The target was the YtzH-like protein from Anaerobacillus.

Target sequence: MNYQDQLTLLSDILKNQHAQNHGTEDEFNQIHRLAESLQAKGELDDQMRQTLASIADYCANRNCTENSGQISQWIQSIEEISVPYPHE

Starting minibinder sequence: MSEELELIKKIFKFLIELAKDFGNDELAESFEEILKKSETAEQYRLEAEKAAKEHGFSVLVKTIFKKAER

A model of the two together, with the target as the first chain:
Amino acid sequence: MNYQDQLTLLSDILKNQHAQNHGTEDEFNQIHRLAESLQAKGELDDQMRQTLASIADYCANRNCTENSGQISQWIQSIEEISVPYPHE
Amino acid sequence: MSEELELIKKIFKFLIELAKDFGNDELAESFEEILKKSETAEQYRLEAEKAAKEHGFSVLVKTIFKKAER
């Protein structure tokens, strides 16, 4: 399975949490599973691996809504990789 | 009728691979059984969501179906 597809899925779930200012236990579990799976693949650069580790920490130990700005930054970072630029 | 079925087959291939990546071969087998048994798009969606709930995959399944419909 393409890691970009998993990144897009992770981004979509985070967007849903961000828009609702709320996360369910199921959402946190699935975000955590995706973050762990992506880190295990070893195809990502160090910046993205750090972002995934931060997302996993968010799922493991944090309340769902206190870092809305961080969630937005994580979404942006993921989308920059999952939608490649430039065109040639 | 066949466009919707082709899309659903793509979705199920993605779901099967995802379940295997998470080490949940039981869920992957459930998705394979649903793909063989079901005849309508509604049956496929309903059965996929049932299996997902039993294994804690509901959010992933919903998100994947939403993505595929874009």

Nothing was tested in the laboratory; all structures and effects on binding were computational predictions.

The first mutant combined the binder swaps Ser58Val and Val59Asn, both in helix 4, and was predicted to be deleterious relative to the starting design. Ser58 had made no consistent contact with the target, whereas Val59 had rested against target Ile13, Asp26, Glu27 and Gln30. The mutant could not be placed reliably on the target. A polar amide may have been a poor substitute for valine beside Ile13, although the effects of the two swaps were not separated.

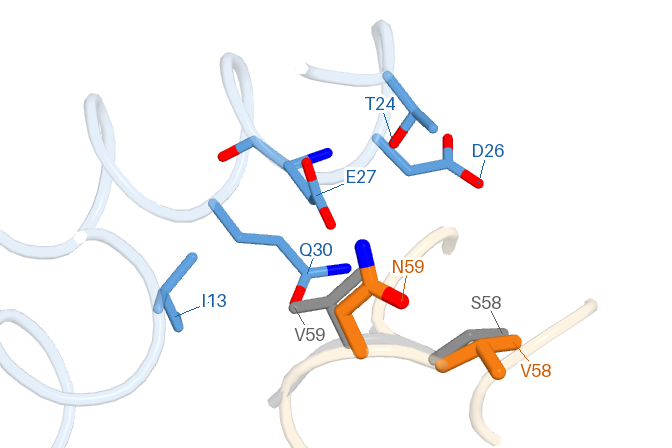
Val59Asn and Ser58Val overlaid on the earlier pose, with old side chains in gray, new ones in orange, and target Ile13, Thr24, Asp26, Glu27 and Gln30 in blue. Throughout, dashed lines are the polar contacts of just the one model drawn; only those that persist from model to model count as bonds in the text.

Leu60Tyr, also in helix 4, was predicted to be beneficial. The leucine had touched target Gln30 and Leu34. Tyrosine kept both, extended to target Leu9 and Ile13, and hydrogen bonded to Gln30, including its backbone. The ring probably covered more of this hydrophobic surface while its hydroxyl found a polar partner. Nearby, binder Thr63 gained contact with target Ile13, and binder Lys67 exchanged its contact with target Thr8 for a salt bridge to Asp12. This mutant became the best design so far.

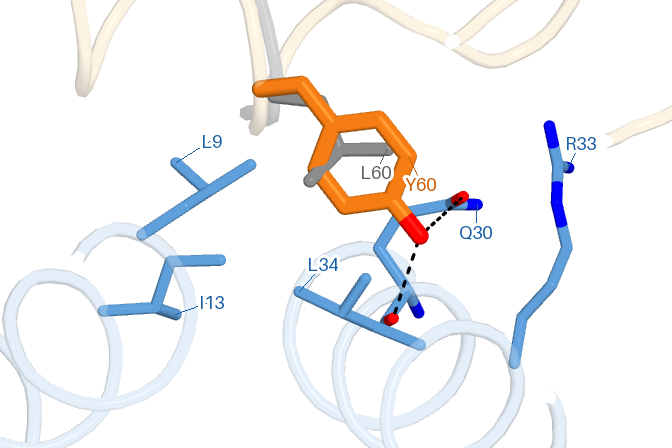
Leu60Tyr with target Leu9, Ile13, Gln30, Arg33 and Leu34.

Adding Phe14Leu in helix 1 and Lys67Arg in helix 4 was predicted to be beneficial. Phe14 had lain against target Asp5, Gln6 and Leu9; the leucine met Met1 instead, and binder Glu17, Leu18 and Asp21 also gained contacts with that terminal residue. Arg67 preserved the salt bridge to target Asp12 and reached Thr8 and Tyr85, despite approaching the positive charge of target Lys15. Either a closer fit of helix 1 or the broader guanidinium group could have been responsible, and both swaps were carried forward.

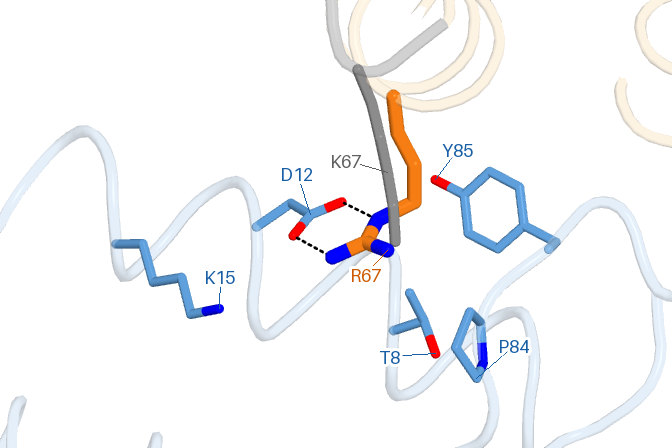
Lys67Arg with target Thr8, Asp12, Lys15, Pro84 and Tyr85.

The helix 4 swap Val59Arg was predicted to be strongly deleterious and was discarded. Valine had fitted against target Ile13, Asp26, Glu27 and Gln30, with its backbone hydrogen bonded to Gln30. Arginine might have seemed a natural partner for the acidic residues, yet no dependable binding mode emerged. The site apparently suited a compact nonpolar group better than a long one of complementary charge.

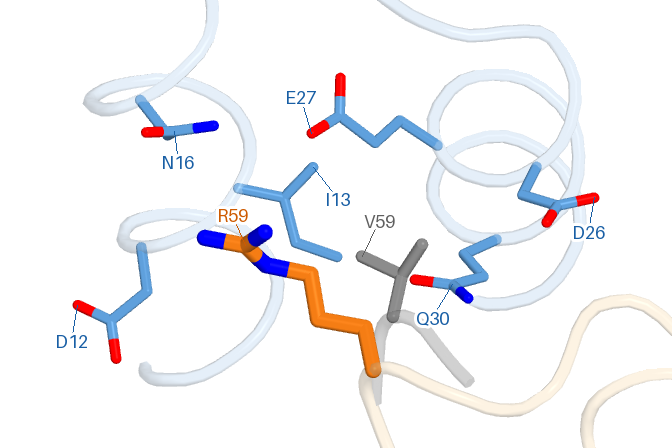
Val59Arg with target Asp12, Ile13, Asn16, Asp26, Glu27 and Gln30.

Leu14Ile was then paired with Gly56Ser, in the loop before helix 4, and the predicted effect was strongly deleterious. Leu14 had contacted target Met1, while the backbone of Gly56 had hydrogen bonded to target Gln30 and Arg33. The mutant's position on the target was uncertain. Glycine allows close approaches and backbone angles that other residues disfavor, so serine may have disturbed the loop, but the altered branching at position 14 could also have contributed. Neither swap was kept.

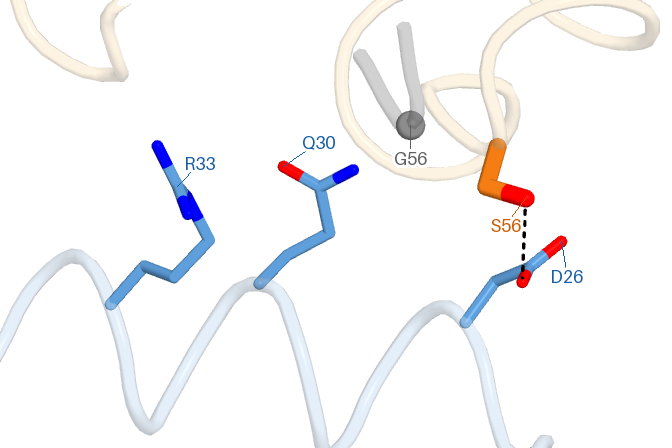
Gly56Ser with target Asp26, Gln30 and Arg33.

In helix 1, Leu7Val was predicted to be neutral. Neither side chain engaged the target consistently, so shortening this hydrophobic residue presumably left the interface much as it was. The best design so far retained Leu7.

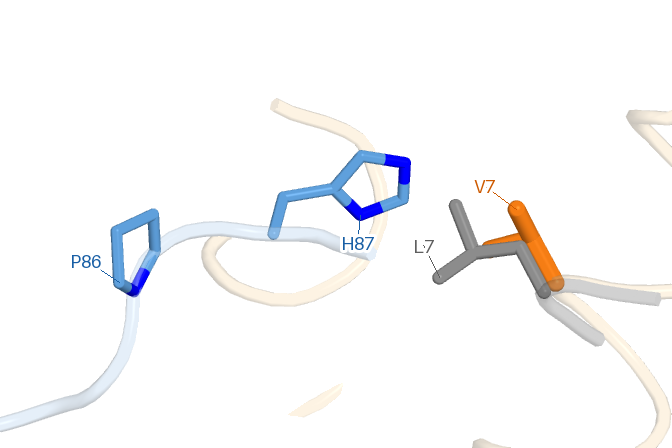
Leu7Val with target Pro86 and His87.

The mutant carrying Phe57Met and Ala68Met, at opposite ends of helix 4, was predicted to be beneficial. Phe57 had leaned on target Arg33, whereas Met57 only grazed Gln30 and Arg33. Ala68 had lacked a regular partner, but Met68 reached target Tyr85. Methionine often packs well against aromatic rings, and this gain may have outweighed both the lighter contact at position 57 and the separation of binder Ile64 from target Met1. The swaps were adopted together, with their individual contributions unresolved.

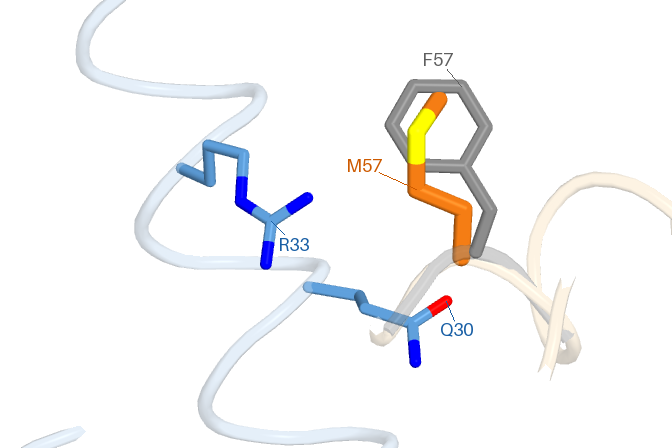
Phe57Met with target Gln30 and Arg33.

For Gly56Tyr alone, the prediction was strongly deleterious. The glycine backbone had linked the binder loop to target Gln30 and Arg33, and with tyrosine no credible complex was obtained. This mutant isolated the sensitivity of position 56 and suggested that the loop needed either the small size or the conformational freedom of glycine, which stayed in place.

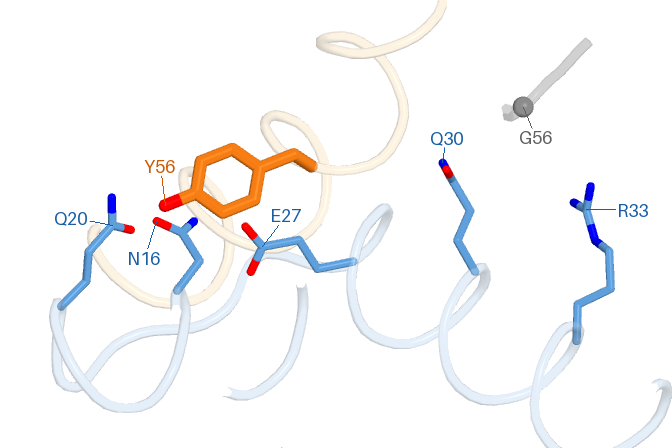
Gly56Tyr overlaid on the earlier pose, with target Asn16, Gln20, Glu27, Gln30 and Arg33.

Glu32Ser in helix 2, together with Arg70Gln at the binder's C terminus, was predicted to be beneficial. Neither position made lasting contact with the target before or after the change. Elsewhere, binder Lys10 came against target Glu88, and binder Ile64 regained target Met1. The contacts did not explain how the swaps produced the improvement, but the mutant became the best design so far.

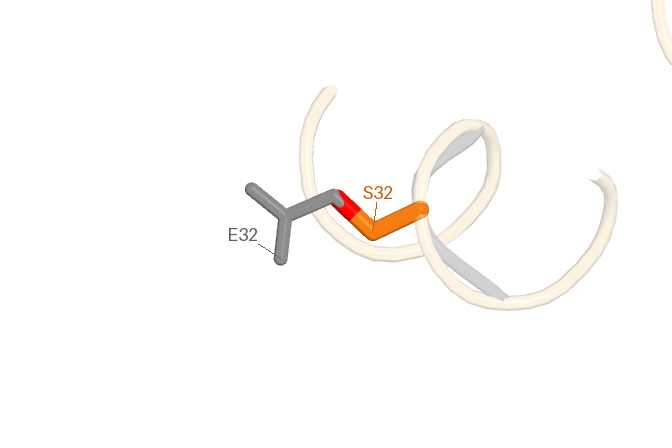
Glu32Ser, with no target residue near enough to be drawn.

Combining Ala52Gly in helix 3 with Ile64Met in helix 4 was predicted to be strongly deleterious. Ala52 had no stable target contact, while Ile64 had nestled among target Met1, Leu9 and Tyr85. The mutant had no well-defined placement and was dropped. Glycine may have destabilized helix 3, or the flexible methionine may have filled the hydrophobic site less well than the branched isoleucine.

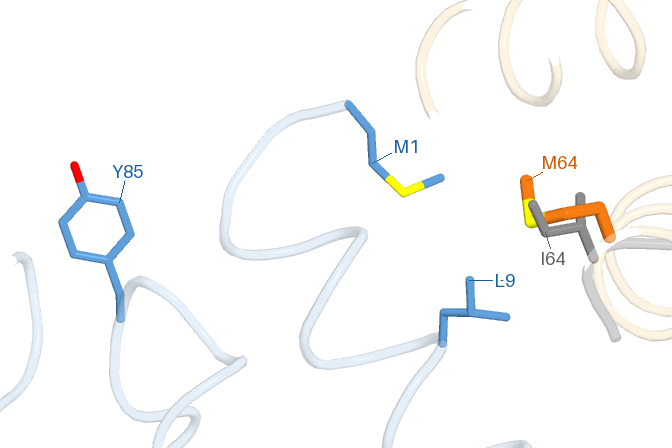
Ile64Met with target Met1, Leu9 and Tyr85.

Lys53Glu in helix 3 and the reversion Arg67Lys were jointly predicted to be deleterious. Lys53 had only brushed target Asp26, and glutamate placed a negative charge near that carboxylate. Lys67 maintained the salt bridge to target Asp12 and the contact with Tyr85, but no longer reached Thr8. Binder Lys66 gained a hydrogen bond to target Asn16, while binder Ile64 lost target Met1. Charge repulsion and reduced packing were both plausible causes, and Lys53 and Arg67 were retained.

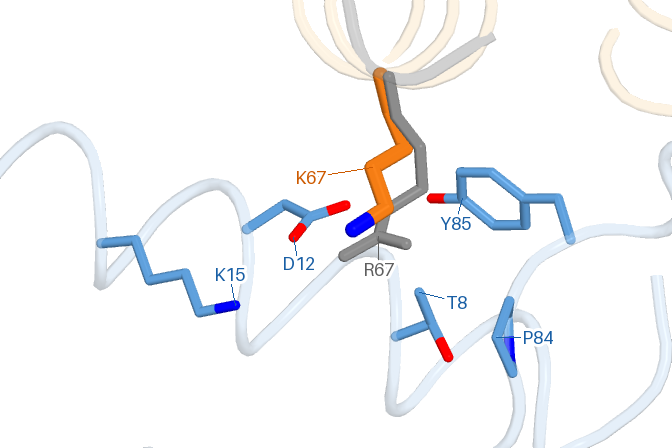
Arg67Lys with target Thr8, Asp12, Lys15, Pro84 and Tyr85.

A mutant with Leu18Ile in helix 1 and Met57Ile in helix 4 was predicted to be strongly deleterious and was set aside. The local contacts offered little explanation, since residue 18 still met target Met1 and residue 57 still skimmed target Gln30 and Arg33. However, binder Glu17 and Ile64 lost Met1, and binder Asp21 lost its hydrogen bond to target Gln6, although binder Lys66 gained one to target Asn16. Isoleucine branches close to the backbone and may have altered helix packing at either site.

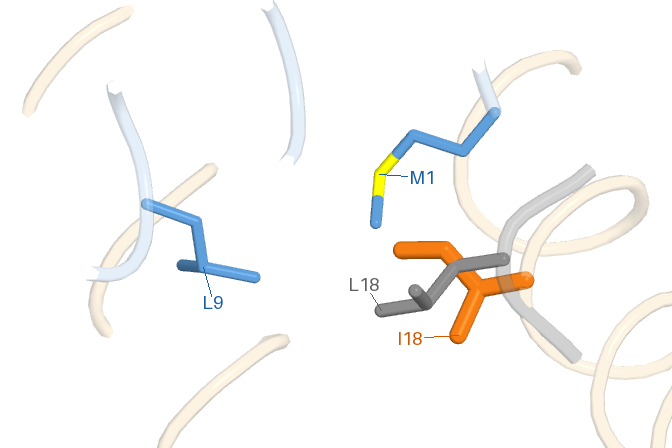
Leu18Ile with target Met1 and Leu9.

When Phe12Leu in helix 1 accompanied Tyr60His, the result was predicted to be strongly deleterious. Phe12 had not been a regular part of the interface, whereas Tyr60 had spanned target Leu9, Ile13, Gln30 and Leu34. No trustworthy arrangement of the complex was found. The smaller, more polar imidazole probably matched that surface poorly, though losing Phe12 might also have affected the binder's own fold. Both swaps were rejected.

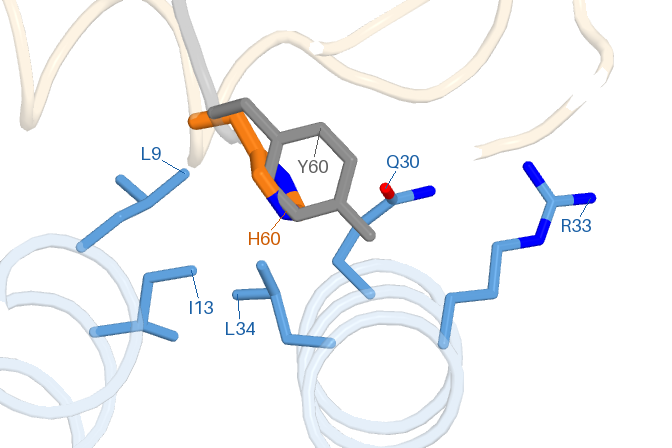
Tyr60His with target Leu9, Ile13, Gln30, Arg33 and Leu34.

Leu14Met with Lys53Arg, in helices 1 and 3, was predicted to be deleterious. In the best design so far, Leu14 lay against target Met1, Tyr85 and Pro86. Methionine kept Met1 and Tyr85 but traded Pro86 for target Asp5, and Arg53 lost the marginal contact that lysine had made with target Asp26. Exchanging a nonpolar neighbor for a charged one may have disfavored methionine, but its effect was not isolated, and neither swap was carried forward.

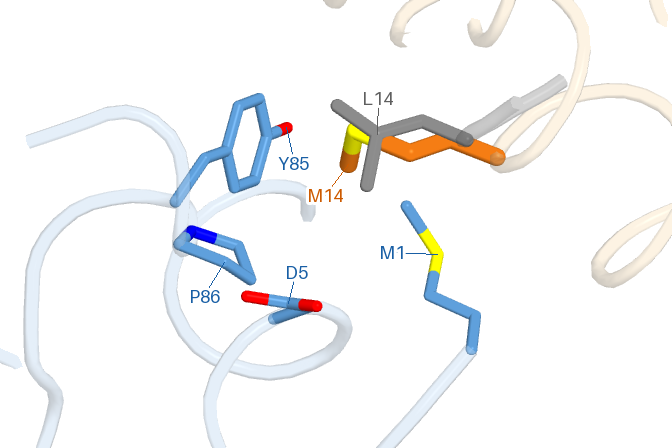
Leu14Met with target Met1, Asp5, Tyr85 and Pro86.

The helix 1 pair Glu17Asp and Phe22Ala was predicted to be strongly deleterious and was not adopted. Residue 17 stayed in contact with target Met1. Phe22 had covered target Arg33, Leu34 and Ser37, but alanine scarcely reached Arg33. Although binder Leu18 gained target Leu9, the hydrogen bonds from binder Asp21 to target Gln6 and from the binder's Val59 backbone to target Gln30 disappeared. Removal of the ring seemed the likelier cause, though a cost from shortening residue 17 could not be excluded.

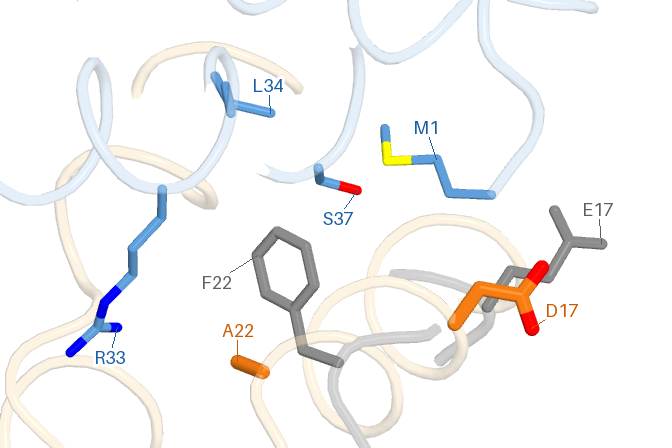
Phe22Ala and Glu17Asp with target Met1, Arg33, Leu34 and Ser37.

On its own, Phe22Pro was predicted to be strongly deleterious. The mutant could not be positioned with any certainty. Proline was unlikely to replace the aromatic surface offered to target Arg33, Leu34 and Ser37, and, lacking a backbone amide hydrogen, it may also have distorted helix 1. Phe22 was retained.

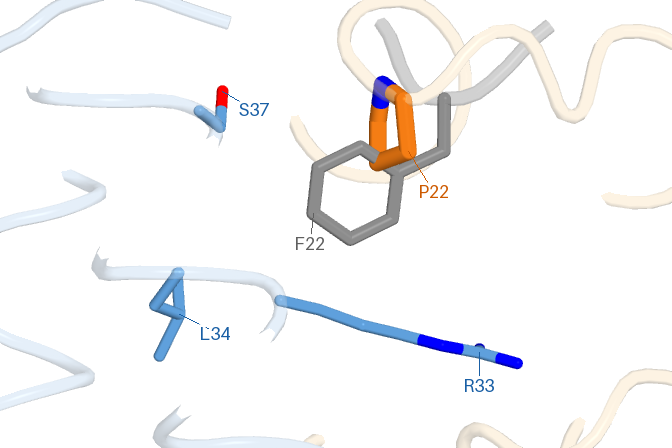
Phe22Pro with target Arg33, Leu34 and Ser37.

In helix 4, Tyr60Ser had a strongly deleterious predicted effect. Serine made only glancing contact with target Leu9, Ile13 and Gln30, and lost both Leu34 and the hydrogen bonds to Gln30. The binder shifted, separating its Lys10, Leu14 and Glu17 from target Glu88, Tyr85 and Met1, respectively. A hydroxyl was apparently of little use without the reach and hydrophobic bulk of the ring, and tyrosine was kept.

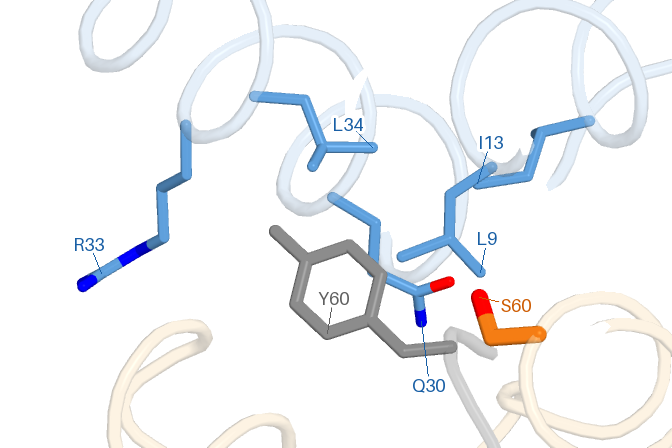
Tyr60Ser with target Leu9, Ile13, Gln30, Arg33 and Leu34.

Gly56Ala and Tyr60Arg together were predicted to be strongly deleterious. The binder adopted a different pose, in which Ala56 lacked glycine's hydrogen bonds to target Gln30 and Arg33. Arg60 kept only target Leu9 from the tyrosine site and formed a salt bridge with target Asp12. That ion pair did not appear to compensate for the lost loop bonds and hydrophobic packing, though either swap could have driven the rearrangement. Both were discarded.

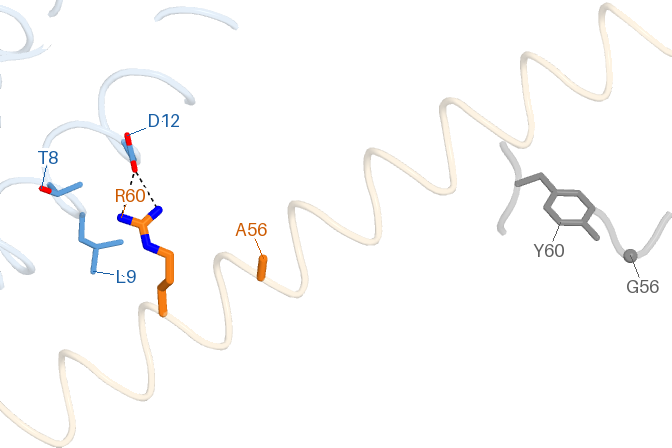
Tyr60Arg and Gly56Ala, with the old binder overlaid on the new pose beside target Thr8, Leu9 and Asp12.

The best design overall carried Phe14Leu, Glu32Ser, Phe57Met, Leu60Tyr, Lys67Arg, Ala68Met and Arg70Gln. Together these swaps were predicted to be strongly beneficial relative to the starting design, and the interface was modelled with confidence.

Final minibinder sequence: MSEELELIKKIFKLLIELAKDFGNDELAESFSEILKKSETAEQYRLEAEKAAKEHGMSVYVKTIFKRMEQ

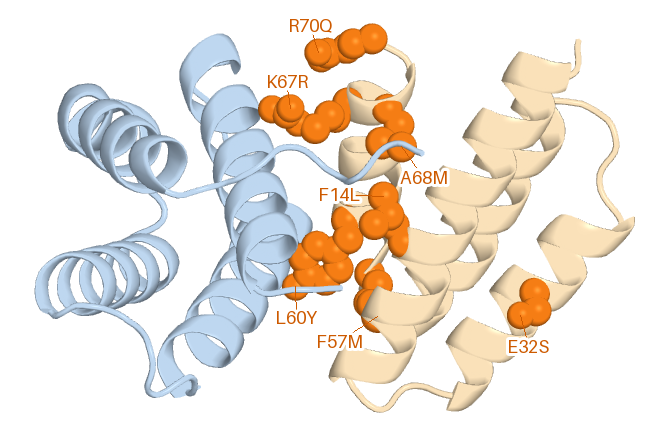
The whole final complex, with the target in pale blue, the binder in pale orange and the side chains that differ from the start as orange spheres.

The predictions favored a binder that engaged this target through helices 1 and 4 and the loop preceding helix 4. Single swaps gave the clearest evidence. Binder position 60 was best served by tyrosine, which covered target Leu9, Ile13 and Leu34 and hydrogen bonded to Gln30. Position 59 favored a compact, nonpolar valine beside target Ile13, position 56 a glycine whose backbone could bond to target Gln30 and Arg33, and position 22 a phenylalanine lying across target Arg33, Leu34 and Ser37.

The surrounding preferences rested on paired swaps and were less certain. They pointed to hydrophobic side chains at binder Leu14, Leu18, Ile64 and Met68, gathered around target Met1 and Tyr85, and to arginine at position 67 opposite target Asp12. The predictions argued against adding a side chain at position 56, placing a polar or long charged residue at 59, or substituting small, charged or helix-breaking residues for the rings at 22 and 60. More tentatively, they disfavored isoleucine at 18 and 57 together, and an acidic binder residue near target Asp26.